# A minibinder against a tRNA-specific adenosine deaminase

The target is a tRNA-specific adenosine deaminase from Alphaproteobacteria, a type of enzyme that converts adenosine to inosine in tRNA. Its binding site comprises an exposed strand edge, neighbouring loops and parts of nearby helices.

Target sequence: MSYQIDYMRIAIEEAMKAKNKQEVPVGAVIVDDKGEVIAKAHNLVELNNNSTCHAEKLVIEKVLHITGNRFLNTYDLWVTLEPCIMCAGIIKQTRIRRLYFGAEDKKGGAIENGPQVLKKDEANGSIEIYSGFLQDESELLLKDFFSKLRSN

The starting 79-residue minibinder: QPYGYFRVPRDPEKAREMLRKMKERFGGSDDPQLRELAALFTPEDLADPKFNAREMLMDVMARFASNERFKQFLREEQQ

This is the structural model for those sequences.
Amino acid sequence: MSYQIDYMRIAIEEAMKAKNKQEVPVGAVIVDDKGEVIAKAHNLVELNNNSTCHAEKLVIEKVLHITGNRFLNTYDLWVTLEPCIMCAGIIKQTRIRRLYFGAEDKKGGAIENGPQVLKKDEANGSIEIYSGFLQDESELLLKDFFSKLRSN
Amino acid sequence: QPYGYFRVPRDPEKAREMLRKMKERFGGSDDPQLRELAALFTPEDLADPKFNAREMLMDVMARFASNERFKQFLREEQQ
């Protein structure tokens, strides 16, 4: 079997780094139209003391700086957890070509759940949304993190 | 589900069915990419309960996402 493209596994590695920093384990990568990983990031809310430092926002900002582009319409975003309303808005504003995500977030998510920010009327836009990528692995990381947070 | 939206099924049997349909649709295709897709797995793989159909489906979706006929297939299956 070919393992040539496993961008979600790279995002999960970023999520593990967040977990090791006592951050909610969310990781993200951005890939260009040639299949190259351009940037990686993970959740840094606690470390940066900044509630907006989600993996998606951080990685998008990195790519905007690296490329000098205003829009990312030839770039794909891979993130381990369903984006919240803030990050879904950023994804929409920057015109990300494709969004791939792993675990659902029934409480805070804004793609399949909640306000469904990327959903449009019948003439919906160009963003492609793929979900369920390594969902079980992402879910396990989150469950493990929150169970240890509650234990002594 | 929203337009342009596809979820990888949690049920491995649904993933196998998707792959089988892809092989049927694309096995004789005049598009070399779609013939390559159909050749990534065999009917014997699909019959093997140890074959990880969900991972194969994920790999196929990531690899062939720029092919318009592949995307049309996905839209048809969203029904």

All structures and outcomes here are computational estimates rather than measurements. Initially, the binder's first strand pairs with target Ile129 and Ser131, while its fourth helix lies across target Tyr130 and Phe133. Each trial makes substitutions in the binder and compares the result with the incumbent, the best design so far.

## The paired strand and its flanks

In trial 1, the binder bearing p.Lys71Gln is predicted to hold the target less well than the incumbent. Lys71, in the binder's fifth helix, forms a salt bridge with target Glu128 but lies near the like-charged target Arg98. Glutamine exchanges both for a hydrogen bond to target Tyr130, suggesting that the salt bridge is worth the repulsion.

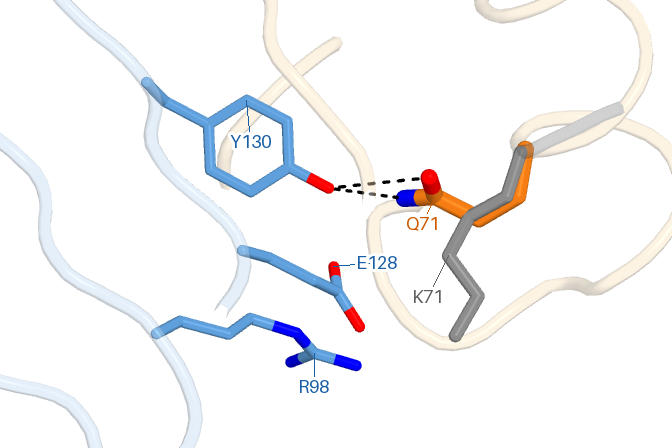
Binder p.Lys71Gln is shown with target Arg98, Glu128 and Tyr130, the old side chain gray, the new one orange and the target residues blue. The close-ups each come from a single predicted structure, whose polar contacts are dashed; only those that persist from model to model count as bonds in the text.

Trial 2, p.Phe6Tyr + p.Met58Ala, gives tighter predicted binding and becomes the incumbent. Binder Tyr6 retains phenylalanine's backbone hydrogen bonds to target Ile129 and Ser131 and its packing against target Tyr130. In the fourth helix, Ala58 still touches target Phe133 but gives up methionine's contact with target Leu134, which binder Glu55 picks up. Neither substitution can be credited alone.

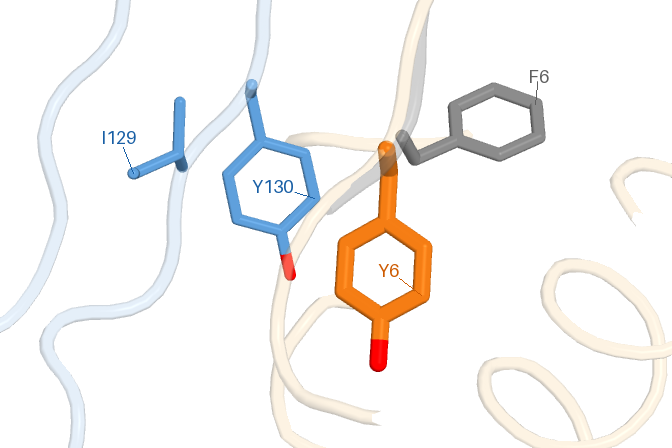
Binder p.Phe6Tyr is shown with target Ile129 and Tyr130.

In trial 3, the p.Tyr5Phe variant is a better predicted binder than the incumbent and is carried forward. Tyrosine at this strand position rests against target Ile111 and Ile129; phenylalanine also reaches target Glu112, Leu118 and Lys119. Removing the hydroxyl probably lets the ring settle into this partly hydrophobic pocket.

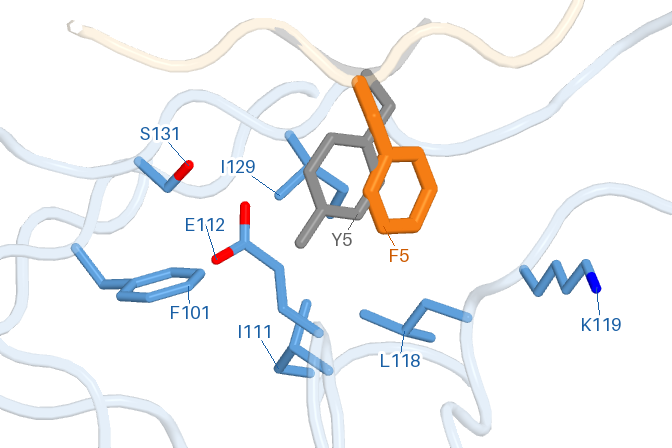
Binder p.Tyr5Phe is shown with target Phe101, Ile111, Glu112, Leu118, Lys119, Ile129 and Ser131.

Next to the incumbent, trial 4's p.Pro2Glu variant is expected to bind worse. Pro2, in the binder's opening loop, has no persistent target contact, and glutamate only grazes target Lys119. The contacts leave the decline unexplained.

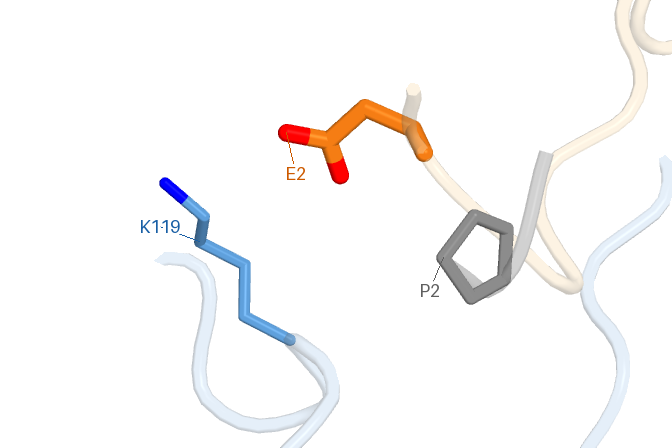
Binder p.Pro2Glu is shown with target Lys119, the old binder overlaid on the new pose.

Trial 5, p.Tyr6Trp + p.Lys71Ala, counts as a large loss in predicted binding. Binder Trp6 preserves the strand pairing and the contact with target Tyr130, whereas Ala71 loses touch with the target, including the Glu128 salt bridge. That echoes trial 1, although the bulkier ring may share the blame.

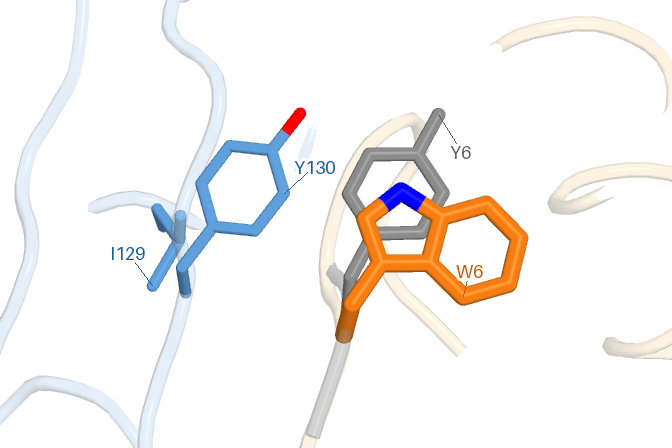
Binder p.Tyr6Trp is shown with target Ile129 and Tyr130.

## The fourth helix and the strand beside it

Swap in p.Asp59Ser for trial 6 and predicted binding ends up far weaker. Asp59, in the binder's fourth helix, touches target Tyr3 and Ile5 and hydrogen-bonds to the latter's backbone. Serine keeps only the Tyr3 contact. Exposed backbone NH groups at the start of a helix welcome a carboxylate, and serine is probably a short, uncharged stand-in that cannot serve them.

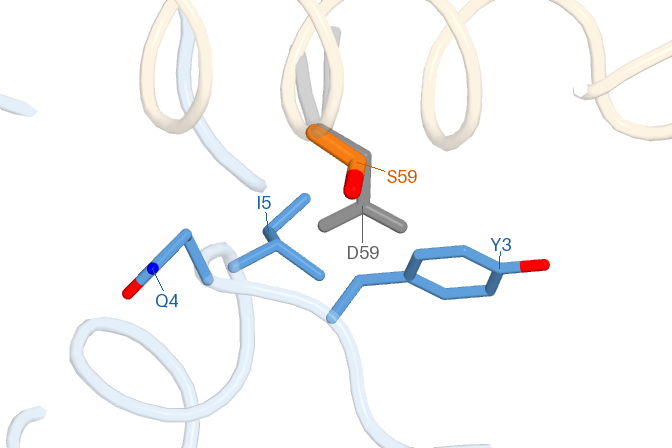
Binder p.Asp59Ser is shown with target Tyr3, Gln4 and Ile5.

In trial 7, the binder bearing p.Phe5Pro + p.Arg7Leu is predicted to bind far worse, and it cannot be placed reliably on the target. The pair removes both the pocket-filling ring and binder Arg7, which forms salt bridges with target Glu104 and Glu112 and hydrogen bonds with target Ser131 and Gln135. Proline also suits strands poorly, but the separate costs are unknown.

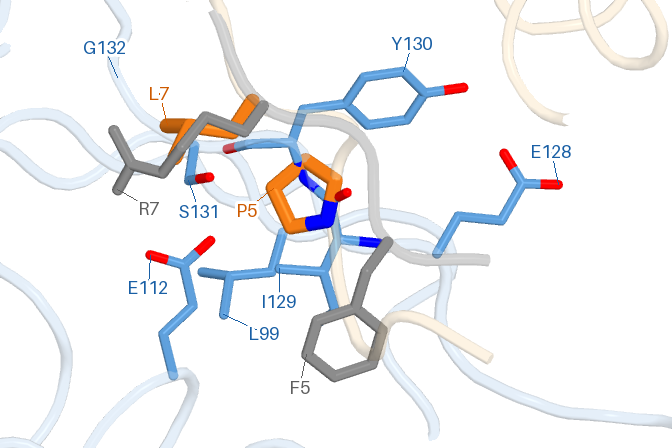
Binder p.Phe5Pro + p.Arg7Leu is overlaid on the earlier design's pose, with target Leu99, Glu112 and Glu128 through Gly132.

For trial 8, p.Phe5Ile, the prediction is looser binding. The binder's isoleucine touches target Glu112 and Ile129 but misses Ile111, Leu118 and Lys119. Hydrophobicity alone seems insufficient without the ring's reach.

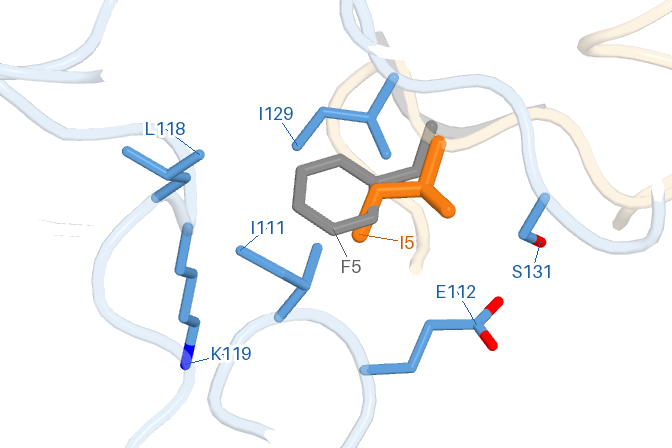
Binder p.Phe5Ile is shown with target Ile111, Glu112, Leu118, Lys119, Ile129 and Ser131.

In trial 9, the p.Arg7Ser + p.Ala62Met variant is a far poorer predicted binder than the incumbent. Binder Ser7 keeps a hydrogen bond to target Ser131 but forfeits arginine's salt bridges. Binder Ala62, in the fourth helix, nestles against target Gln4, Trp78 and Tyr100; methionine instead meets target Tyr7 and Trp78. Binder Glu55 also loses its salt bridge to target Arg9. Lost charge pairing, crowding or both could be responsible.

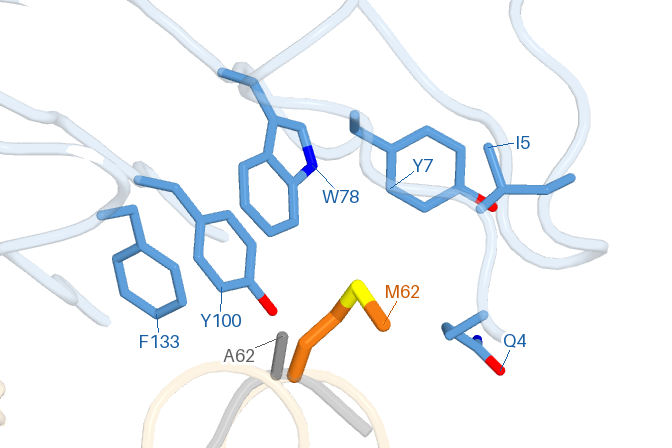
Binder p.Ala62Met is shown with target Gln4, Ile5, Tyr7, Trp78, Tyr100 and Phe133.

Next to the incumbent, trial 10's p.Ala58Gln variant is expected to bind far worse. Glutamine keeps alanine's contact with target Phe133, adds target Ile5 and hydrogen-bonds to the backbone of target Leu134, while binder Glu55 loses its Leu134 contact. More contacts need not help: burying a polar amide in this hydrophobic patch may cost more than it returns.

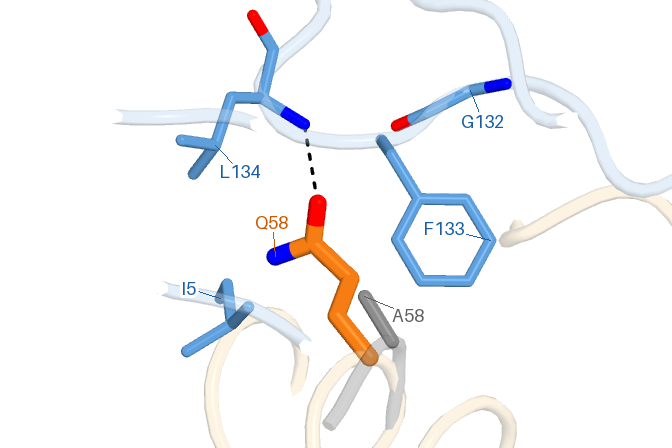
Binder p.Ala58Gln is shown with target Ile5, Gly132, Phe133 and Leu134.

Trial 11, p.Asp59Glu, counts as a gain in predicted binding and becomes the incumbent. Aspartate hydrogen-bonds to the backbone of target Ile5, whereas glutamate reaches the backbone of both Gln4 and Ile5. Binder Glu55 now also touches target Ile5. The extra methylene plausibly positions the carboxylate better for capping the target's first helix.

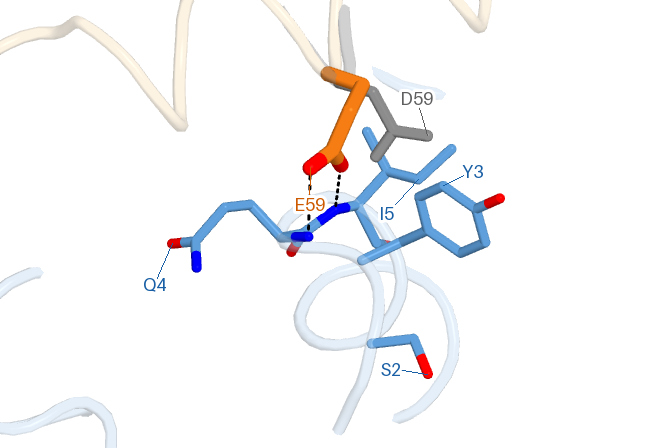
Binder p.Asp59Glu is shown with target Ser2, Tyr3, Gln4 and Ile5.

## The strand's neighbourhood and the target's first helix

Swap in p.Val8Tyr for trial 12 and predicted binding ends up far weaker. Just past the binder's strand, tyrosine keeps valine's backbone hydrogen bond to target Ser131 and its contacts with target Gly132 and Phe133. However, binder Phe5 loses target Ile111, Leu118 and Lys119, suggesting that the added bulk shifts the strand.

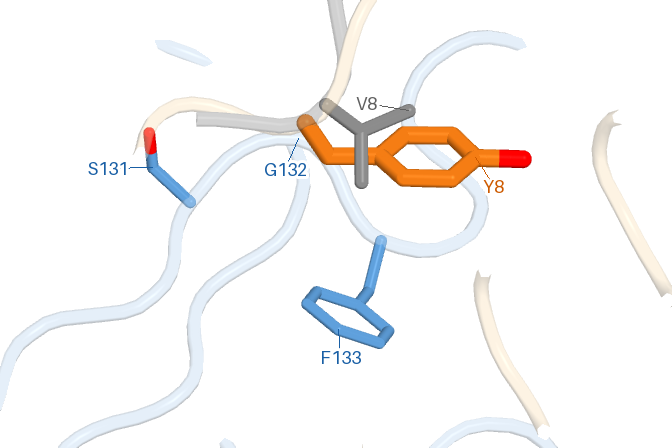
Binder p.Val8Tyr is shown with target Ser131, Gly132 and Phe133.

In trial 13, the binder bearing p.Val8Met + p.Glu55Leu is predicted to hold the target far less well than the incumbent. Binder Met8 reproduces valine's contacts. In the fourth helix, Leu55 still touches target Ile5 and escapes the repulsion from target Glu137, but loses the salt bridge to target Arg9 and the contact with target Leu134. These losses may matter, though methionine's part cannot be separated.

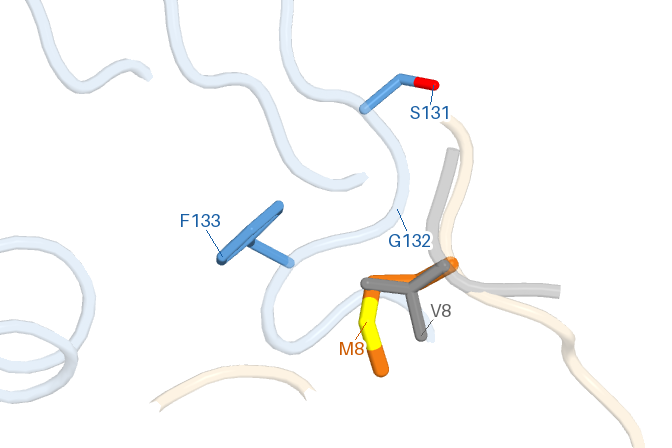
Binder p.Val8Met is shown with target Ser131, Gly132 and Phe133.

For trial 14, p.Val8Thr + p.Glu59Gly, the prediction is much looser binding. Binder Thr8 adds a hydrogen bond to the backbone of target Ser131 but loses valine's packing against target Gly132 and Phe133. Binder Gly59 abandons the target's first helix altogether. Either change could be costly.

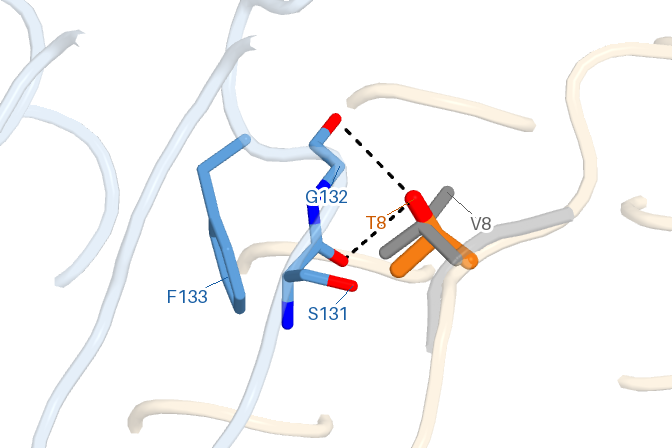
Binder p.Val8Thr is shown with target Ser131, Gly132 and Phe133.

In trial 15, the p.Phe5Trp variant is a worse predicted binder than the incumbent. Tryptophan retains target Ile111, Glu112 and Ile129 but trades Leu118 and Lys119 for Gln116. The larger ring apparently fits the pocket less well.

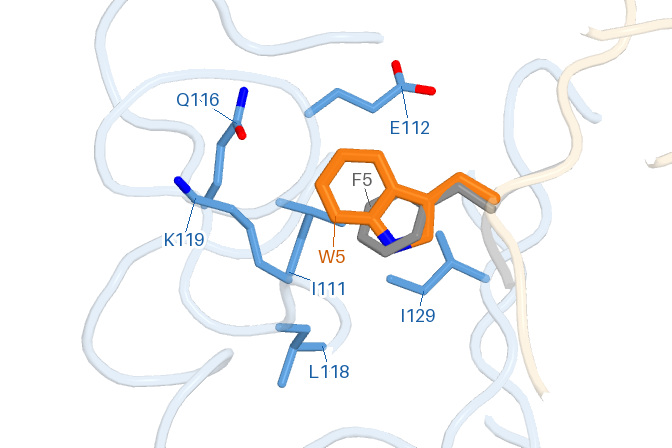
Binder p.Phe5Trp is shown with target Ile111, Glu112, Gln116, Leu118, Lys119 and Ile129.

Next to the incumbent, trial 16's p.Glu59Leu variant is expected to bind far worse. Leucine touches target Gln4 but loses target Tyr3, and its side chain cannot hydrogen-bond to the helix backbone. As with serine, the missing carboxylate is the likely cause.

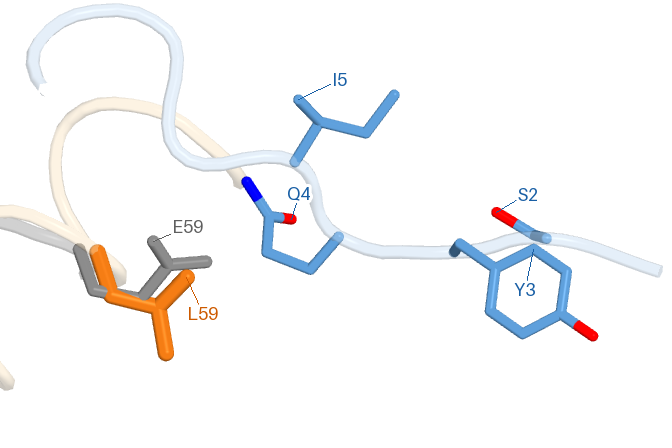
Binder p.Glu59Leu is shown with target Ser2, Tyr3, Gln4 and Ile5.

## The whole interface

The best design comes from trial 11 and carries p.Tyr5Phe + p.Phe6Tyr + p.Met58Ala + p.Asp59Glu. It is predicted to bind far better than the starting design, with a confidently modelled interface.

Its sequence: QPYGFYRVPRDPEKAREMLRKMKERFGGSDDPQLRELAALFTPEDLADPKFNAREMLAEVMARFASNERFKQFLREEQQ

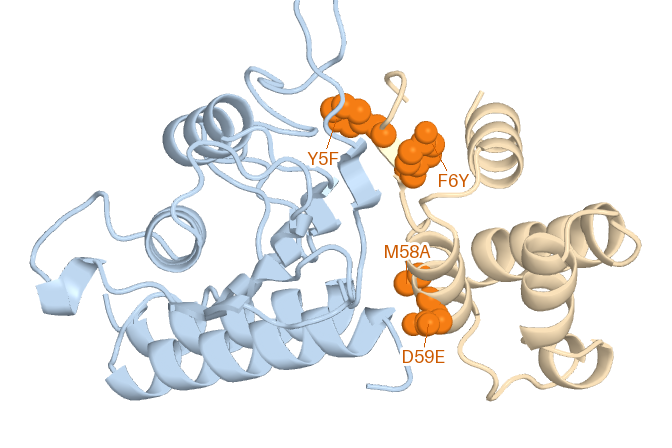
The final complex shows the target in pale blue and the binder in pale orange, with side chains that differ from the start as orange spheres.

The predictions favor a binder strand paired with target Ile129 and Ser131. Binder position 5 does best with phenylalanine against target Ile111, Leu118 and Ile129; tyrosine, isoleucine and tryptophan all fall short. The favored design has tyrosine at position 6 over target Tyr130, arginine at 7 facing target Glu104 and Glu112, and compact, nonpolar valine at 8 against target Phe133.

In the binder's helices, the predictions favor glutamate at 59 to cap the target's first helix and lysine at 71 to pair with target Glu128. The best design also has alanine at 58 and 62, and glutamate at 55 opposite target Arg9, though the evidence for positions 6, 7, 55 and 62 comes only from paired substitutions. The predictions argue against a bulky ring at binder position 8, glutamine at 58, glutamate at 2, and any loss of the carboxylate at 59.